Our target was subunit E of NADH-quinone oxidoreductase, the enzyme also known as respiratory complex I. The site lay across two short helical stretches and their neighboring loops, where a hydrophobic patch was bordered by acidic side chains.

The target's sequence: MMALTEQLRQELDELVRNYPDKRAALIPFLHRCQEELGGWISPEVMEDCAEYFGLEPVEIYGVASFYPMFRLRPIGRHVVSVCRNISCDLRGADEIVQRACAVTSARVGESSDDGRFYLETVECQGACADAPMMVVDGTYHENLESDDVERILGGLE

We began with this helical minibinder of 80 residues: SVRAKIREFMRRIRAARSNLELAIVATATSKLIREHPGLKERYRRDYERIADMLEARGKELPSENRDMLEFFLEILRREI

A model of the two together, with the target as the first chain:
């Protein structure tokens, strides 16, 4: 397994033990690999995953391509996820998305050309009491104004 | 042997009925290259021929799983 570090392998072995069948852990396994290995499922990750589960790389591709949370292309270093909820204040969220696009020089669903940012929108699963909000590299930024977007993203390397 | 596996892969490409079968051959070819790095230059033309056959055959077959074939074919060509 060339893509997996020793520490990650130990975490994955523990994760897999929590499932009644090894194969049932495939999606959580891939998600953990994506989180730790550059934000996408590379060919090297697919091969290591296939070896781990006794599957073929094409089977891993089938799973990764079917579920929308998996990324099959390299992404920028900073993951910017702007919350959009159709039932929330779309006018406010739209302005935040537009500002994030401008500051990052990226389109939604794409990475910036300089390799710093990957920009996406996500839907909230609950009430959007703290909208507008975005998540940047796992950190929540709530009650956003346009100037906040430039300040937060403009300071990232 | 590597030569025997190359002949087997070419037969499988000609006989394939789906892009899934072709993608499997693409991944098997990539693996063969990695397992025998000292023979890569010796069989480079054969590997190029396999990649060309995979691409051409994939266009003849129904489009299901063509994205899968294209993904693994890109990897194979990069390794040749």
């Amino acid at each position: 397994m060339m893509a997996l570090t020793e520490q990650l392998r130990q975490e994955l072995d523990e994760l897999v033990r929590n499932y009644p069948d090894k194969r049932a852990a495939l999606i959580p396994f891939l998600h953990r690999c994506q989180e730790e290995l550059g934000g996408w499922i590379s060919p090297e990750v697919m091969e290591d995953c296939a070896e781990y589960f006794g599957l073929e790389p094409v089977e891993i591709y089938g799973v990764a391509s079917f579920y929308p949370m998996f990324r099959l292309r390299p992404i920028g270093r900073h993951v910017v996820s702007v919350c959009r909820n159709i039932s929330c204040d779309l006018r406010g969220a739209d302005e935040i998305v537009q500002r994030a696009c401008a500051v990052t020089s990226a389109r939604v669903g794409e990475s910036s050309d300089d390799g710093r940012f990957y920009l996406e929108t996500v839907e909230c699963q609950g009430a959007c009491a703290d909208a507008p909000m975005m998540v940047v590299d796992g950190t929540y930024h709530e009650n956003l104004e346009s100037d906040d977007v430039e300040r937060i993203l403009g300071g990232l390397e | 042997s590597v030569r025997a596996k190359i002949r087997e892969f070419m037969r499988r490409i000609r006989a394939a009925r789906s892009n899934l079968e072709l993608a499997i051959v693409a991944t098997a070819t990539s693996k063969l290259i990695r397992e025998h790095p000292g023979l890569k230059e010796r069989y480079r033309r054969d590997y190029e021929r396999i990649a060309d056959m995979l691409e051409a055959r994939g266009k003849e077959l129904p489009s299901e799983n063509r994205d899968m074939l294209e993904f693994f074919l890109e990897i194979l060509r990069r390794e040749i």

From the binder's helix 2, L20 and I24 rested on target V58, T27 met P57, and R34 paired with E47. From helix 4, M68, F71, F72 and I75 together covered target P43, M46, P57, V58 and Y61, while binder D67 hydrogen-bonded to that tyrosine.

Every structure and outcome here was computed, and none was measured at the bench. Each mutant was built on, and compared with, the best design so far, which I'll call the reference.

## Mutant 1: R78H

The predicted outcome of R78H for engagement of the target was a loss. On helix 4, the arginine had only grazed target P43 and E44, yet with histidine the binder could not be placed reliably. A positive charge near E44 may have mattered, but such light contacts explained little.

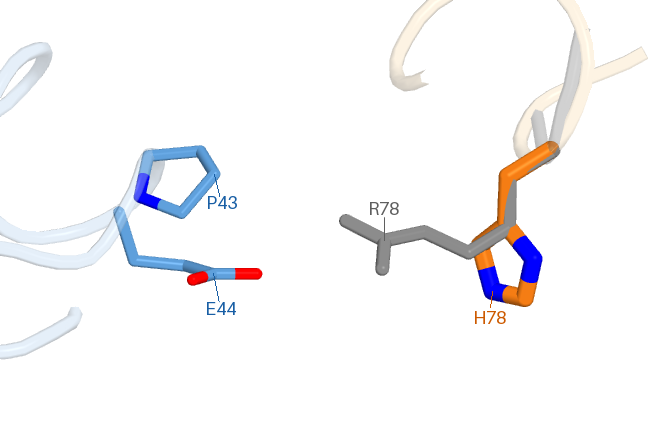
R78H laid onto the earlier design's pose, with the old side chain in gray, the new one in orange, and target P43 and E44 in blue. The close-ups each come from a single predicted structure, whose polar contacts are dashed; the text counts only contacts that most of the models share.

## Mutant 2: F71Y

For this binder, F71Y was modelled as roughly binding-neutral. The phenylalanine on helix 4 had lain against target P43, M46 and Y61. Tyrosine gave up P43 but reached target L72 and R73, hydrogen-bonding to the L72 backbone, while binder F72 lost target P57. The gains and losses plausibly cancelled, and the starting design remained the reference.

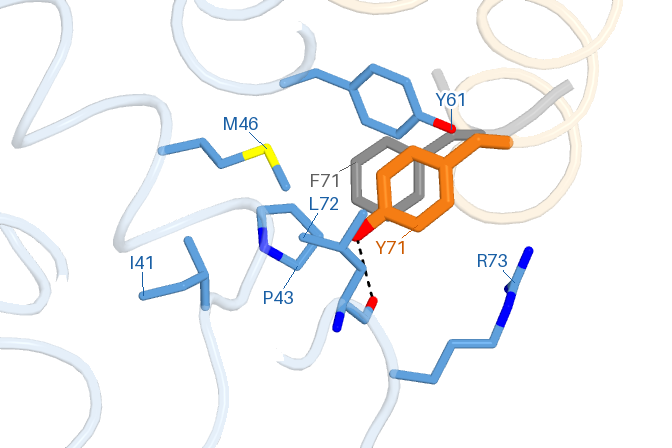
F71Y among target P43, M46, Y61, L72 and R73.

## Mutant 3: F71L

Predicted binding strength for F71L seemed lower than for the reference. With leucine replacing the ring that covered target P43, M46 and Y61, no dependable arrangement emerged. Since tyrosine had been tolerated, I inferred that this surface suited a broad, flat ring better than a shorter, branched chain.

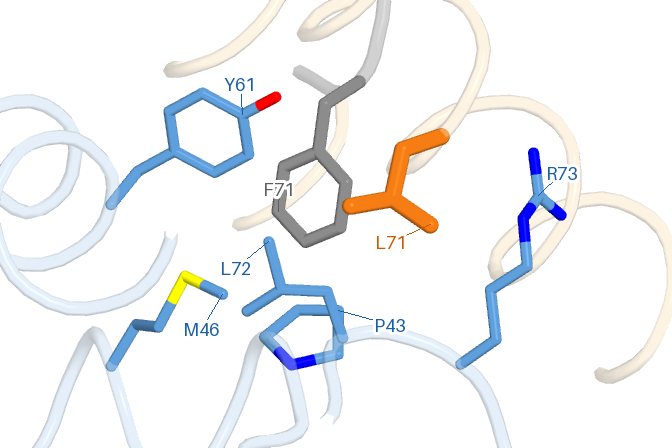
F71L beside target P43, M46 and Y61.

## Mutant 4: I24R

With I24R, the binder's modelled hold on the target tightened. Isoleucine on helix 2 had simply leaned on target V58; arginine kept that contact and added a salt bridge to target E56. Its long stem could apparently do the hydrophobic work while its charged tip reached the acid. This mutant became the reference.

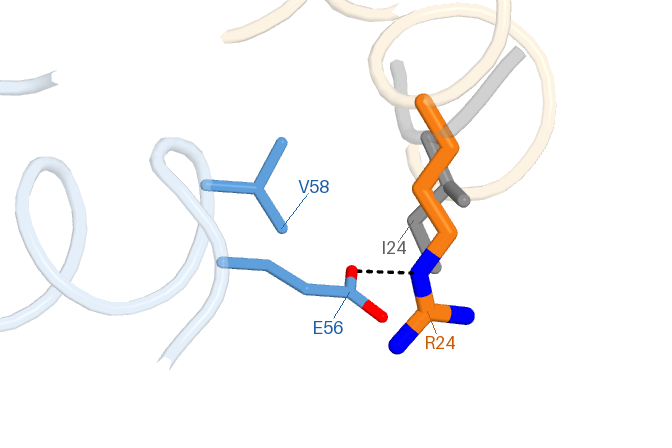
I24R with target E56 and V58.

## Mutant 5: F72Y

The F72Y mutant's predicted affinity sank far below that of the reference. Binder F72, on helix 4, had nestled among target M46, P57, V58 and Y61, and the tyrosine version found no convincing fit. The added hydroxyl probably lacked room or a polar partner in those hydrophobic surroundings.

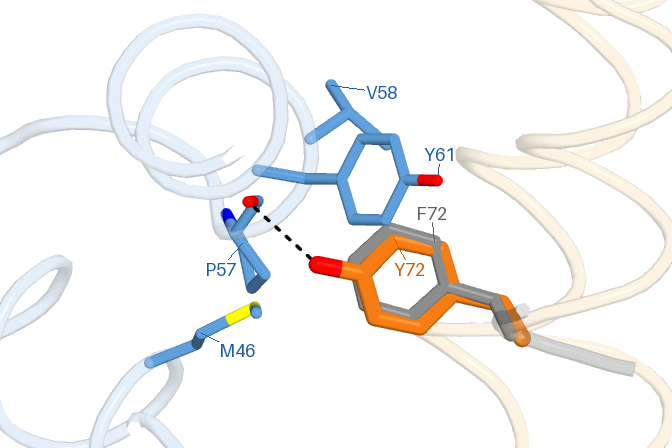
F72Y amid target M46, P57, V58 and Y61.

## Mutant 6: R34K and E79R

Carrying R34K and E79R, the binder was improved in computed binding. On helix 2, lysine preserved arginine's salt bridge to target E47. On helix 4, E79 had made no lasting contact, whereas R79 also paired with E47. Trading an acid for a base there made electrostatic sense, although neither change was tried alone. Both went into the new reference.

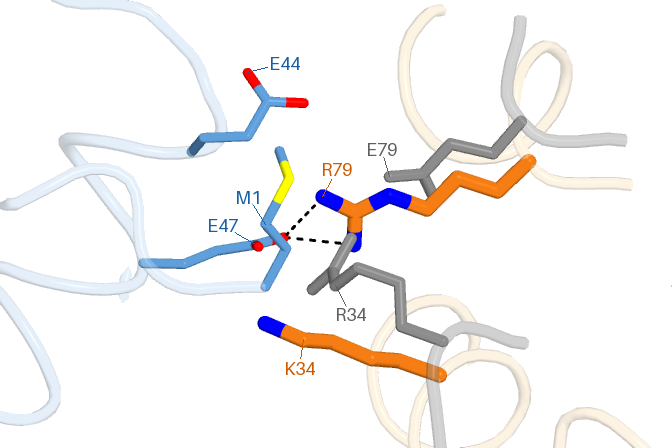
R34K and E79R near target M1, E44 and E47.

## Mutant 7: R24K and R79N

For engagement of the target, R24K with R79N came out as a predicted loss. Lysine still touched target V58 but dropped the salt bridge to E56, and asparagine let go of target E47. Binder F71 picked up target P43, seemingly too little to compensate. The cost could not be divided between the two changes.

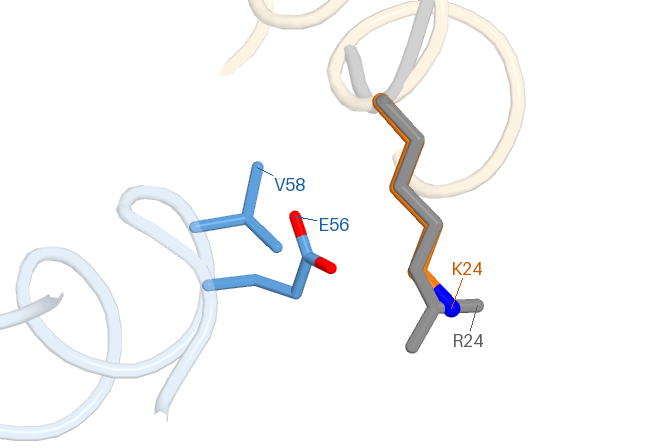
R24K next to target E56 and V58.

## Mutant 8: K34V

K34V neither clearly helped nor hindered predicted binding. Valine surrendered the lysine's salt bridge to target E47, while binder F71 gained contact with target P43. Perhaps the bridge was dispensable because binder R79 still paired with the same glutamate. The reference kept K34.

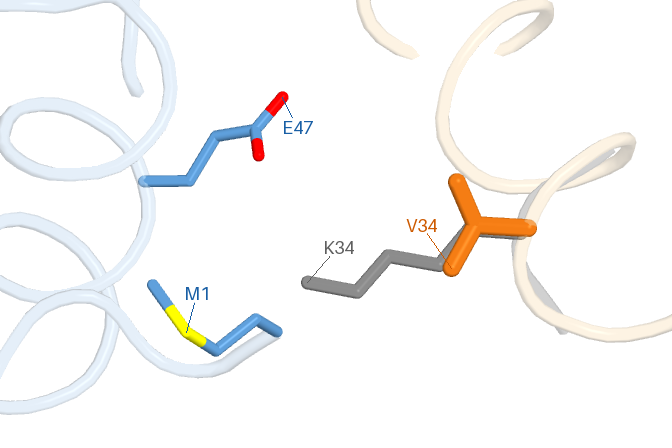
K34V with target M1 and E47.

## Mutant 9: K34D

Binding for the K34D mutant was computed to be weaker than for the reference. Where lysine had paired with target E47, aspartate put one negative charge close to another. Valine had removed the bridge at no clear cost, so repulsion was the likelier explanation.

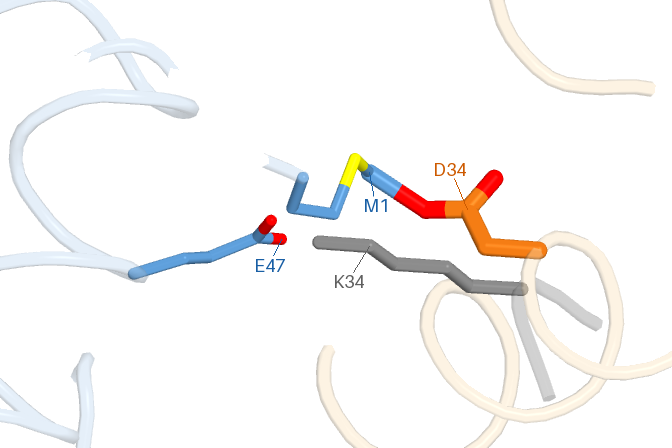
K34D alongside target M1 and E47.

## Mutant 10: A23Y and E74Q

With A23Y and E74Q, the predicted hold loosened drastically. A23 on helix 2 had just brushed target V58, and E74 on helix 4 had formed a salt bridge with target R73. The mutant's position on the target was left uncertain. Crowding by tyrosine, loss of the charge pair, or both could have been responsible.

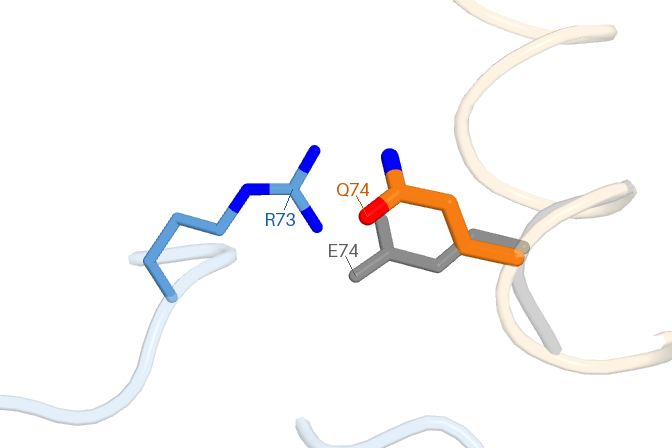
E74Q laid onto the earlier design's pose, beside target R73.

## Mutant 11: I75Y

The I75Y mutant's expected affinity rose above that of the reference. Isoleucine on helix 4 had touched only target P43; tyrosine spread across P43, E44 and E47 and hydrogen-bonded to E47. Nearby, binder F71 gained target P43 and binder R78 paired with E44, although binder R79 lost its bridge to E47. A ring with a polar tip seemed well suited to this boundary between hydrophobic and acidic surface. The change was carried forward.

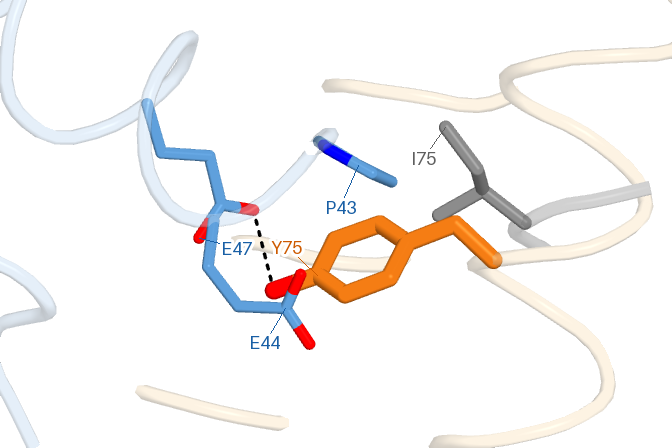
I75Y against target P43, E44 and E47.

## Mutant 12: R24K and F71A

Carrying R24K and F71A, the binder was severely impaired in modelled binding. Lysine again kept target V58 and lost E56. Alanine only skimmed target P43 and Y61, where phenylalanine had covered those along with M46 and L72. Binder F72 newly reached P43, but presumably could not make up for both a missing ring and a missing salt bridge.

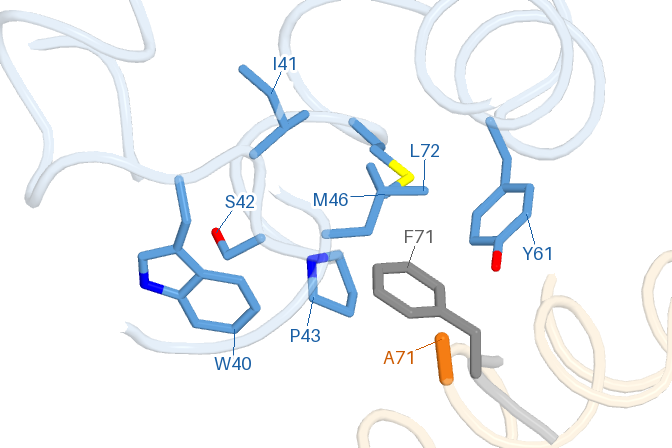
F71A facing target P43, M46, Y61 and L72.

## Mutant 13: D46E

The computed effect of D46E on engagement of the target was essentially nil. This binder position sat on helix 3, and neither acid made sustained contact with the target, so the extra length probably had nothing to act on. The reference stayed as it was.

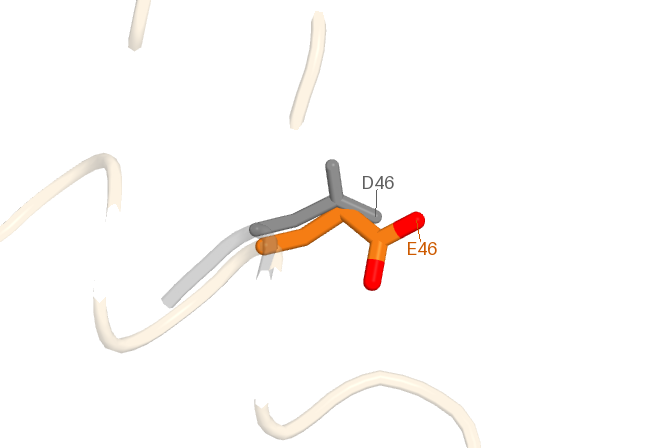
D46E, with no target residue near enough to be drawn.

## Mutant 14: F9Y

For this binder, F9Y was predicted to be about neutral for binding. On helix 1, neither ring engaged the target consistently, which likely explained why a hydroxyl mattered so little here. The change was not kept.

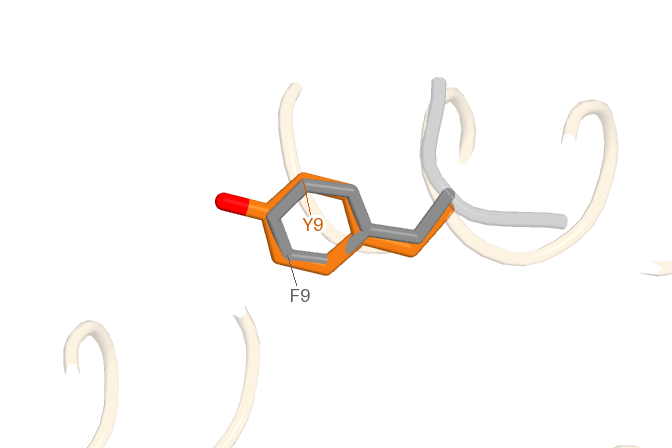
F9Y, with no target residue within drawing range.

## Mutant 15: F71Y and F72L

Predicted binding with F71Y and F72L was far weaker than for the reference. Between them, the two phenylalanines had covered target P43, M46, P57, V58, Y61 and L72; the mutant gave no trustworthy complex. F71Y alone had been neutral in an earlier background, so suspicion fell on F72L, whose smaller side chain may have underfilled the site, though it was never tried alone.

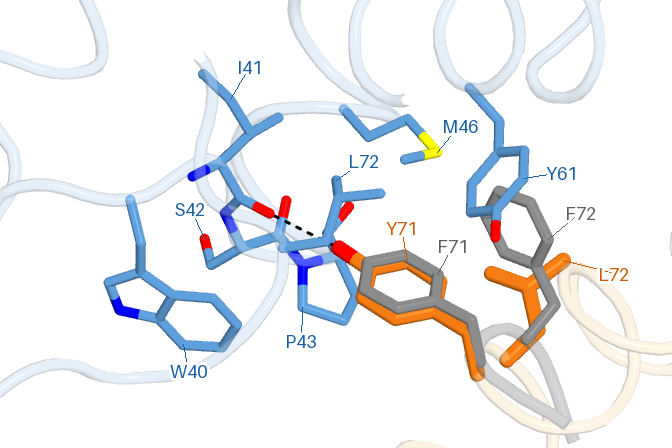
F71Y and F72L near target P43, M46, Y61 and L72.

## Mutant 16: D67N

With D67N, the binder's computed hold was about unchanged. Aspartate on helix 4 had rested against target Y61 and hydrogen-bonded to it, whereas asparagine made only glancing contact. That bond apparently contributed little, and the reference retained D67.

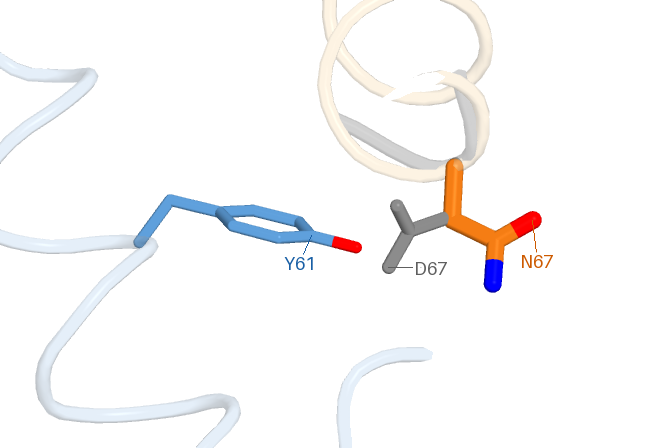
D67N beside target Y61.

## The overall picture

The best design was mutant 11, which carried I24R, R34K, I75Y and E79R. Its interface was modelled with confidence, and its predicted binding was far better than at the start.

Its sequence: SVRAKIREFMRRIRAARSNLELARVATATSKLIKEHPGLKERYRRDYERIADMLEARGKELPSENRDMLEFFLEYLRRRI

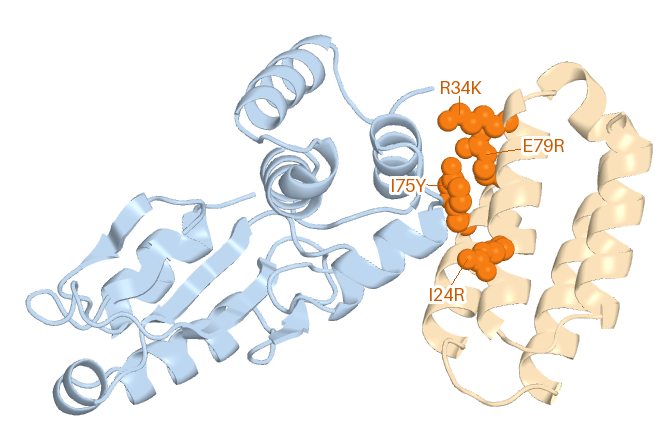
The final complex, with the target in pale blue, the binder in pale orange, and side chains that differ from the start as orange spheres.

So what did this target want from a binder? The predictions favored an aromatic core on helix 4: phenylalanine at 72, phenylalanine or tyrosine at 71, and tyrosine at 75, reaching toward target E47. Binder L20, T27 and M68 supported that core, though they were never varied.

Around it, the predictions favored positive charge facing the target's acids, with arginine at binder position 24 for E56 and at 78 for E44. Binder K34 and R79 helped as a pair, although the K34 bridge looked dispensable when tested and the R79 bridge was gone by the end.

They disfavored smaller side chains in place of binder F71 or, probably, F72, a hydroxyl at 72, histidine at 78, and an acid at 34 opposite target E47. Bulk at binder position 23, combined with losing the acid at 74, was also best avoided.